# Residue replacements in a minibinder against a Streptomyces acyl carrier protein

The target is an acyl carrier protein from Streptomyces.

Target sequence: MTVPTVPTREEIVAQLAEILHEVAGVVPAEVTEEKSLVEELDVDSLAMAEVIVVAEERFGIELPEEEMKDMRTVLDIVIRVEKRAAS

Starting binder sequence: PSRDELAELLMRLRARGASPRRIAKAISFLSGDDEEFILELVEEAVRRDMSLEDMVDYIYDALERARQ

In silico complex, binder last:
Amino acid sequence: MTVPTVPTREEIVAQLAEILHEVAGVVPAEVTEEKSLVEELDVDSLAMAEVIVVAEERFGIELPEEEMKDMRTVLDIVIRVEKRAAS
Amino acid sequence: PSRDELAELLMRLRARGASPRRIAKAISFLSGDDEEFILELVEEAVRRDMSLEDMVDYIYDALERARQ
């Protein structure tokens, strides 16, 4: 059975939780859309850079560097992944 | 970024098999330097088959010179 290539928002959040855990040790259960990456999940700039690289590879997308500075919450990443995956 | 931060980033991204473009973007995010300039440095380091230590030195020193 093949899975559709356009992920749902729920699937994106689940994948980001796994990535955040692998890269930065974030507890997956703490990852919800409204969470602040820096203030609530303790993701620093070095970890953020790696998280984005991994996300690009896993979702098969490219996230422009200029947009990375606007990613304060998990939702900020989610909407950009959705935008690029739908392209 | 500090020299140690650059070394850690490069080590982790190379271990993941990240492309030169993705490495350059990550460095640009940390440093604020021009992504295309960094990409040229990363591609040259790859062409020269630099060790991790040499790549860190090469890129760090080039970025420091560009700021002067």

All structures and effects on binding described here are computed predictions, plausible but not measured.

## Arg48Glu

Replacing Arg48 in binder helix 3 with glutamate leaves predicted binding essentially unchanged. Neither side chain makes a lasting contact with the target, which probably explains why the charge reversal is tolerated. The starting design remains the parent.

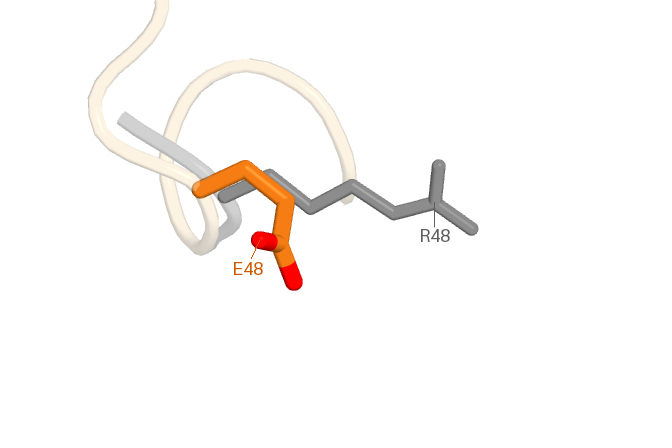
Arg48Glu, with the old side chain in gray and the new in orange; target residues, blue in close-ups, are too distant to be drawn here. Each close-up shows one of several predicted models, with close polar atoms joined by dashes; only those that persist from model to model count as bonds in the text.

## Glu8Ile and Ile59Val

Glu8Ile in helix 1 and Ile59Val in helix 4 together improve predicted binding. Binder residue 8 rests against target Leu46 before and after, and a nonpolar isoleucine plausibly suits that leucine better than a charged glutamate. Residue 59 stays off the interface, and binder Arg16 loses its packing against target Glu50 but keeps the salt bridge. Neither replacement is tested alone, and both pass into the new parent.

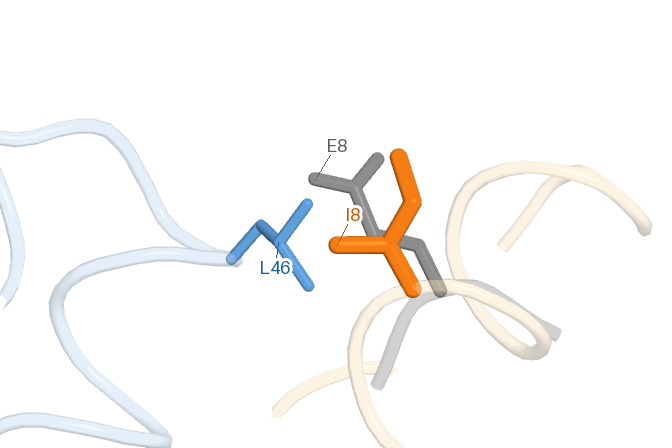
Glu8Ile beside target Leu46.

## Leu9Val and Glu35Asp

Predicted affinity is lower with Leu9Val in helix 1 and Glu35Asp in helix 3. Both shorten a side chain: residue 9 no longer reaches target Leu46, and residue 35 loses a glancing contact with target Glu65. New packing of binder Arg16 and Leu30 against target Glu50 and Ala49, respectively, apparently fails to compensate. The parent is kept.

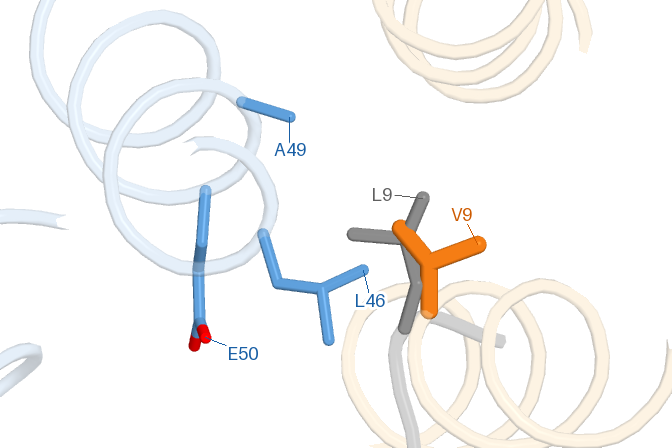
Leu9Val with target Leu46, Ala49 and Glu50.

## Leu13Phe and Lys25Tyr

Combining Leu13Phe in helix 1 with Lys25Tyr in helix 2 is predicted to be strongly deleterious. In the parent, Leu13 lies against target Glu50 and Val53, while Lys25 forms a salt bridge with target Glu56 and a hydrogen bond to the backbone of target Leu63. The candidate cannot be placed reliably on the target, so aromatic bulk and lost charge are only possible explanations.

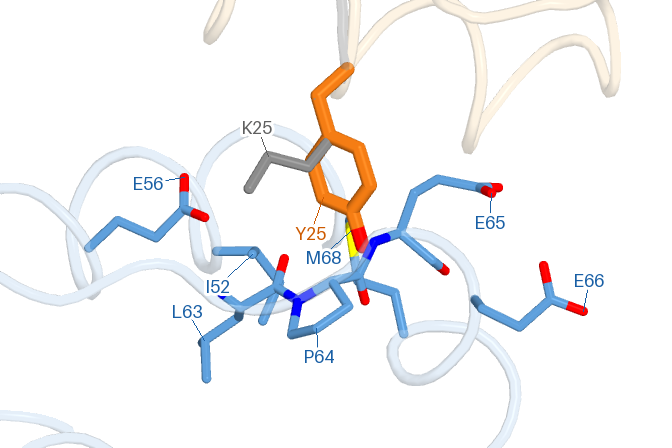
Lys25Tyr overlaid on the parent's pose, with nearby target residues including Glu56, Leu63, Glu65 and Met68.

## Leu13Lys and Phe29Leu

With Leu13Lys and the helix 2 replacement Phe29Leu, predicted binding is greatly reduced. The parent's Phe29 ring sits on a nonpolar patch formed by target Met48, Ala49 and Met68. Leucine may cover it less fully, and lysine would bring a charge next to target Val53, but there is no dependable model of the complex in which to check either idea.

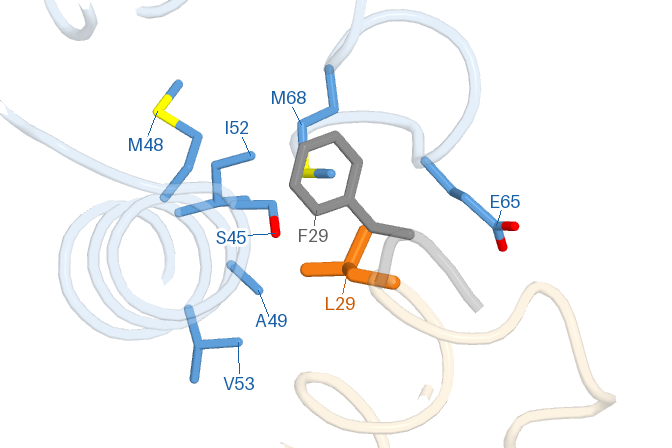
Phe29Leu among target residues including Met48, Ala49, Ile52 and Met68.

## Leu13Asp and Arg22Lys

The modelled interface deteriorates sharply when Leu13Asp accompanies Arg22Lys in helix 2. Binder Asp13 gives up the leucine's packing and places a negative charge near target Glu50, while binder Arg12 loses its salt bridge and packing with that glutamate. Binder Lys22 preserves the bridge to target Glu56 and adds one to Glu62. Repulsion at position 13 is thus the likelier cause, although this candidate cannot separate the two replacements.

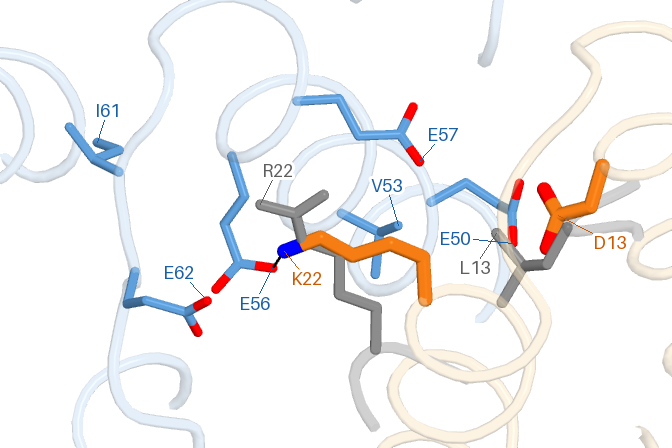
Arg22Lys and Leu13Asp with target residues including Glu50, Val53, Glu56 and Glu62.

## Leu9Phe and Leu13Phe

The candidate carrying Leu9Phe and Leu13Phe has much lower predicted affinity. In the parent these leucines lie about a turn apart on helix 1, the first meeting target Leu46 and the second target Glu50 and Val53. No reliable binding geometry emerges with the phenylalanines. Because they too are hydrophobic, size or shape may be the difficulty at one or both sites.

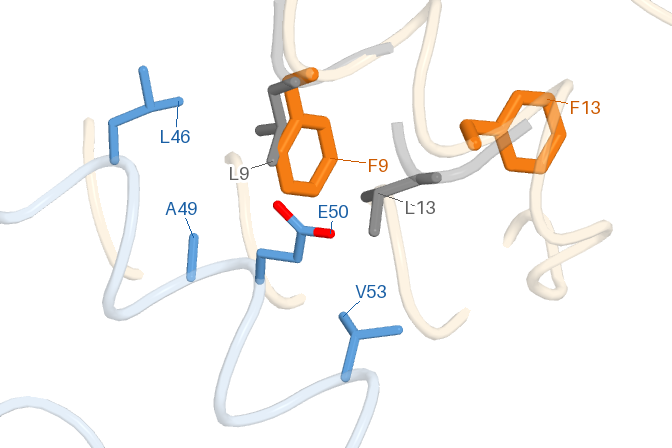
Leu9Phe and Leu13Phe overlaid on the parent's pose, with target Leu46, Ala49, Glu50 and Val53.

## Arg16Leu and Arg22Glu

Arg16Leu in helix 1, paired with Arg22Glu, greatly reduces predicted binding. The parent's Arg16 and Arg22 form salt bridges with target Glu50 and Glu56, respectively. The candidate's placement is uncertain, but removing both positive charges and adding a negative one would be expected to suit this acidic surface poorly.

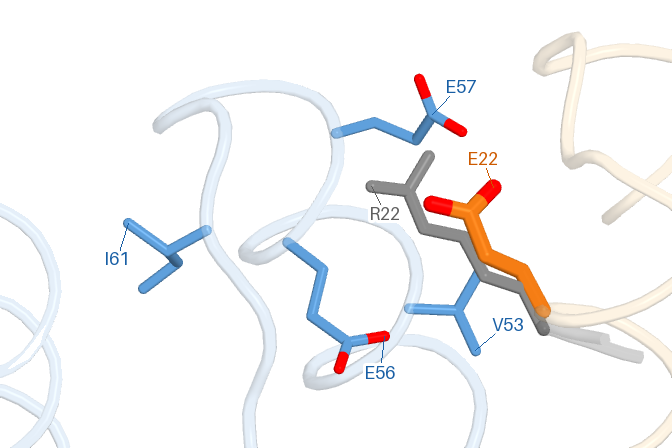
Arg22Glu with target Val53, Glu56, Glu57 and Ile61.

## Arg22Lys

On its own, Arg22Lys is predicted to be neutral. Lysine keeps the salt bridge to target Glu56 and the packing against Val53 and Glu57, although binder Lys25 loses contact with target Met68. This tolerance points to Leu13Asp as the main liability in the earlier pair. The parent retains arginine.

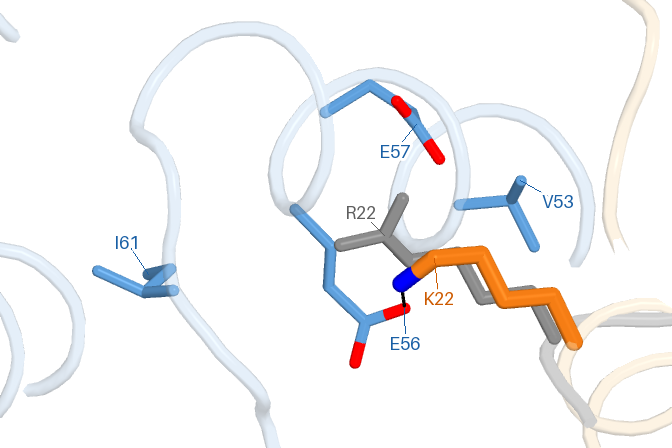
Arg22Lys with target Val53, Glu56, Glu57 and Ile61.

## Arg22Lys and Asp33Ser

Predicted binding is about the same when Arg22Lys is joined by the loop replacement Asp33Ser. Binder Lys22 again pairs with target Glu56, although its packing is now limited to Val53. Binder residue 33 has no persistent target contact as either aspartate or serine. Neither replacement is carried forward.

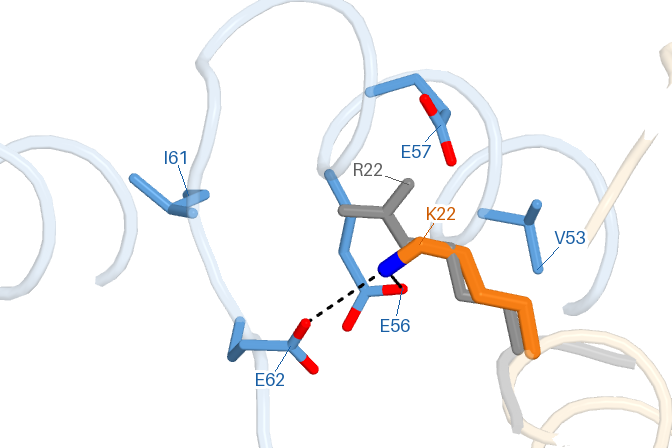
Arg22Lys with target Val53, Glu56, Glu57, Ile61 and Glu62.

## Arg12Ser and Arg22Tyr

Predicted affinity is far lower with Arg12Ser in helix 1 and Arg22Tyr. In the parent, Arg12 lies along target Glu50 and pairs with its charge, as Arg22 does with target Glu56. Neither serine nor tyrosine offers a positive charge, which may be why the candidate finds no well-defined position on the target.

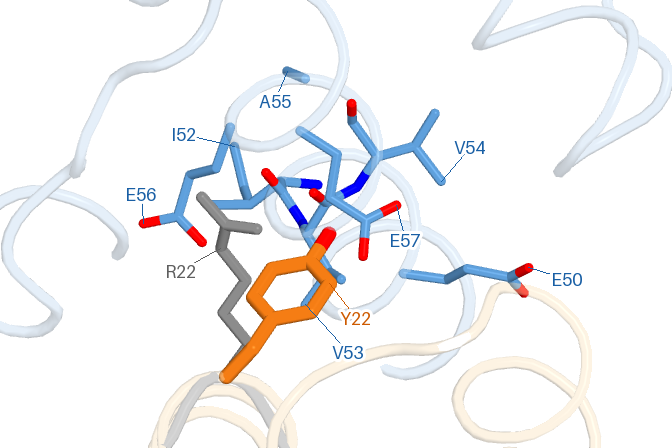
Arg22Tyr overlaid on the parent's pose, with target residues including Val53, Glu56 and Glu57.

## Ala18Asp and Arg22Met

Ala18Asp, in the loop between helices 1 and 2, and Arg22Met are together predicted to be strongly deleterious. Binder Ala18 grazes target Val53 and Glu57, whereas aspartate makes no stable contact and may be unwelcome near that glutamate. Met22 still lies against both target residues but cannot form the Glu56 salt bridge. Binder Leu13 also loses its packing with target Val53, as does binder Lys25 with target Glu65 and Met68.

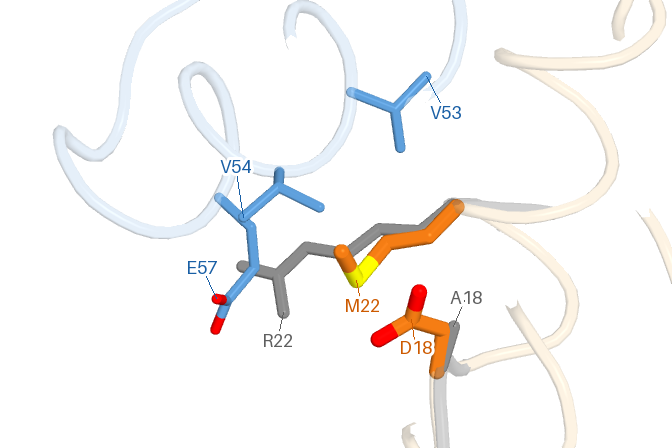
Arg22Met and Ala18Asp, with the parent overlaid on the candidate's pose, beside target Val53, Val54 and Glu57.

## Leu9Gln and Glu35Trp

The pair Leu9Gln and Glu35Trp causes a large reduction in predicted binding. Glutamine puts a polar group where the binder's leucine meets target Leu46, and tryptophan adds bulk where the binder only brushes target Glu65. The modelled complex is too uncertain for its contacts to explain the result, and the parent stands.

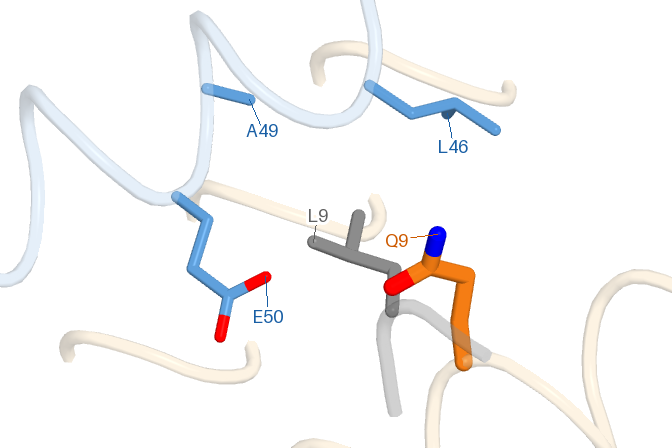
Leu9Gln with target Leu46, Ala49 and Glu50.

## Ala18Leu

The modelled interface improves with Ala18Leu alone. Leucine settles against target Val53 and Glu57, which alanine scarcely reaches, probably filling spare room with nonpolar surface. Binder Arg22 gains salt bridges to target Glu57 and Glu62, and binder Lys25 gains packing against target Val53 while losing it against Glu65. This candidate becomes the parent.

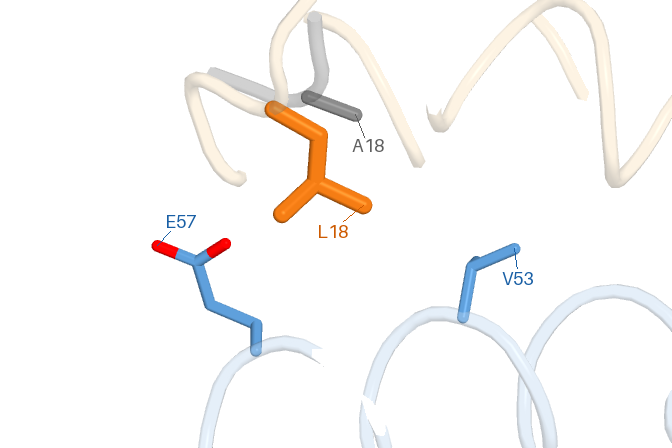
Ala18Leu with target Val53 and Glu57.

## Arg12Val and Glu35Gln

Relative to the new parent, Arg12Val with Glu35Gln reduces predicted binding. Valine loses the salt bridge to target Glu50 and only skims it, and binder Leu13 also loses its packing there. Binder Gln35 removes a negative charge near target Glu65, but any relief seems outweighed by the losses around Glu50.

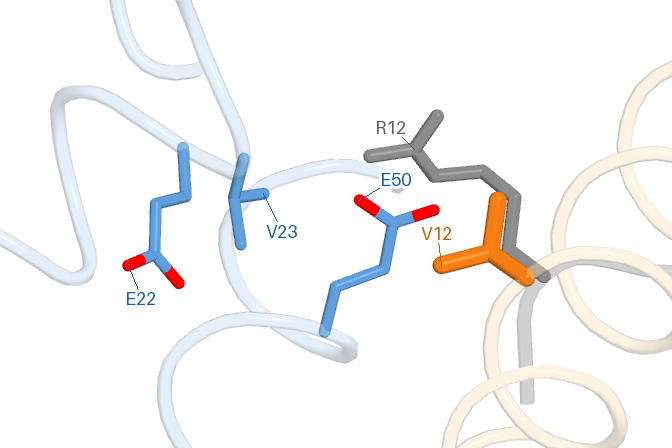
Arg12Val with target Glu22, Val23 and Glu50.

## Arg3Tyr and Arg22Lys

Arg3Tyr in helix 1 together with Arg22Lys leaves predicted affinity about level. Binder residue 3 makes no regular target contact in either form. Lys22 lacks arginine's salt bridge to target Glu57 but keeps those to Glu56 and Glu62 and rests on Val53, which appears sufficient. The parent is unchanged.

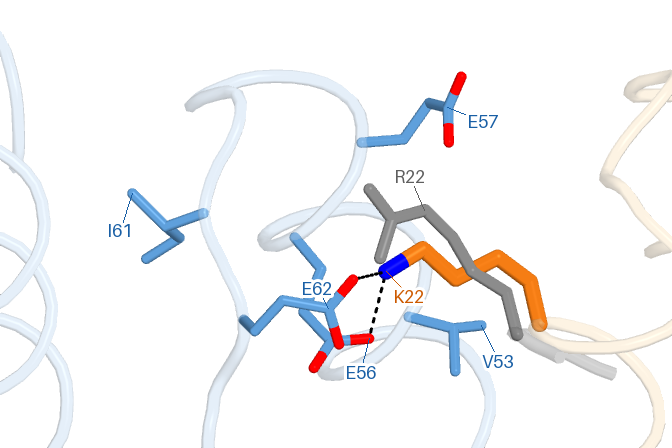
Arg22Lys beside target Val53, Glu56, Glu57, Ile61 and Glu62.

## Arg22Met

As a single replacement, Arg22Met is predicted to be deleterious. Methionine fits against target Val53, Glu56 and Glu57, but the salt bridges to Glu56, Glu57 and Glu62 disappear, as does that between binder Lys25 and target Glu62. Since lysine is tolerated at position 22, the comparison suggests that positive charge supplies something packing alone does not.

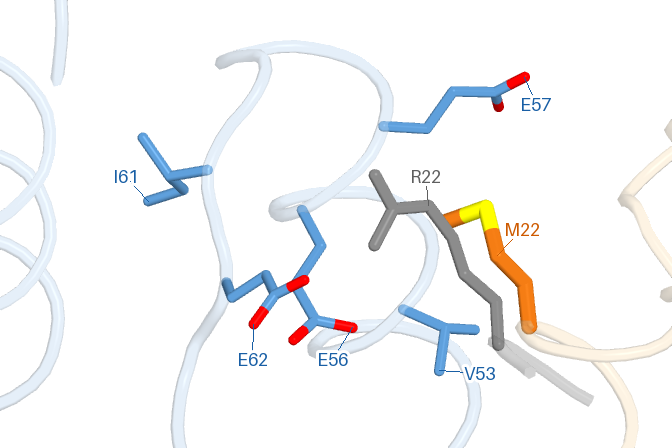
Arg22Met with target Val53, Glu56, Glu57, Ile61 and Glu62.

## Gly17Arg and Arg22Lys

The loop replacement Gly17Arg, combined with Arg22Lys, is predicted to be neutral. Binder residue 17 does not engage the target before or after, so the added charge finds no steady partner. Lys22 keeps the bridge to target Glu56. Binder Leu13 loses contact with target Val53, and binder Lys25 its bridge to target Glu62, without evident net cost. The parent is retained.

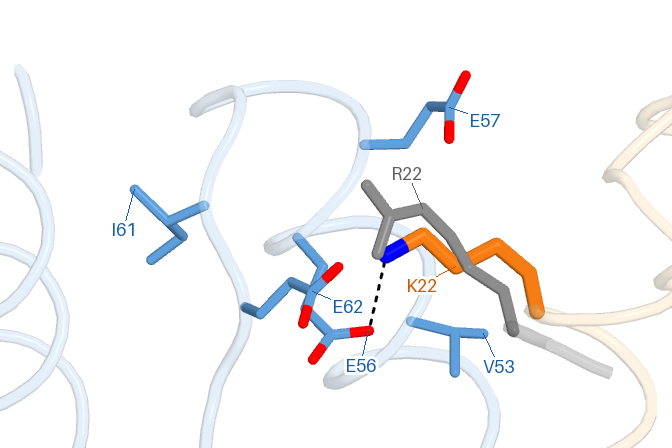
Arg22Lys near target Val53, Glu56, Glu57, Ile61 and Glu62.

## Leu9Met and Phe29Gln

With Leu9Met and Phe29Gln, the modelled interface deteriorates severely. Binder Met9 maintains the contact with target Leu46, but where Phe29 covers target Met48, Ala49, Ile52 and Met68, glutamine reaches only Met68. Binder Arg22 and Lys25 also lose packing against target Glu57 and Met68, respectively. Loss of the ring is the likelier cause, although neither replacement is isolated.

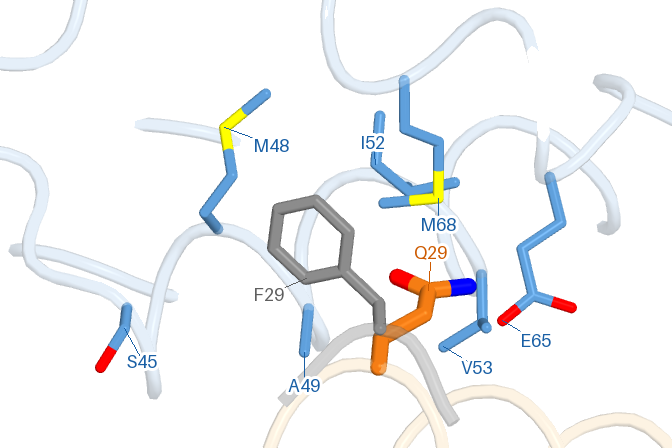
Phe29Gln among target residues including Met48, Ala49, Ile52 and Met68.

## The design with Glu8Ile, Ala18Leu and Ile59Val

The best design carries Glu8Ile, Ala18Leu and Ile59Val. Its predicted binding is greatly improved over the start, and its interface is modelled with confidence.

Final binder sequence: PSRDELAILLMRLRARGLSPRRIAKAISFLSGDDEEFILELVEEAVRRDMSLEDMVDYVYDALERARQ

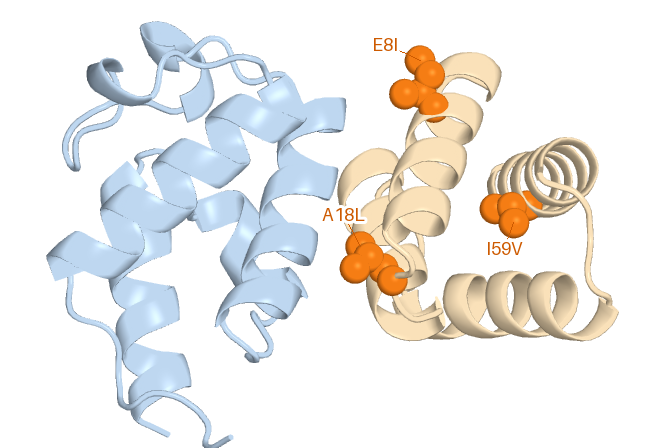
The final complex, with the target in pale blue, the binder in pale orange and the side chains that differ from the start as orange spheres.

The predictions favor a binder whose first two helices and connecting loop cover the target's nonpolar surface. Binder Ile8, Leu9 and Leu30 gather around target Leu46, binder Leu13, Leu18 and Ala26 meet target Val53, and the ring of binder Phe29 spans target Met48, Ala49, Ile52 and Met68. Leucine at position 18 gives the only gain traced to a single replacement.

They also favor positive side chains facing the target's glutamates, with binder Arg12 and Arg16 at target Glu50, and binder Arg22 and Lys25 at target Glu56 and Glu62. At position 22, lysine serves about as well as arginine, whereas methionine falls short. Replacements at binder positions 3, 17, 33 and 48, which lack stable target contacts, appear to matter little.

The predictions argue against removing those positive charges, placing acidic residues at binder positions 13, 18 or 22, introducing aromatic rings at 9 or 13, shortening Leu9 or making it polar, and giving up the ring at 29. Most of these cautions come from paired replacements, so the share of each position remains an inference.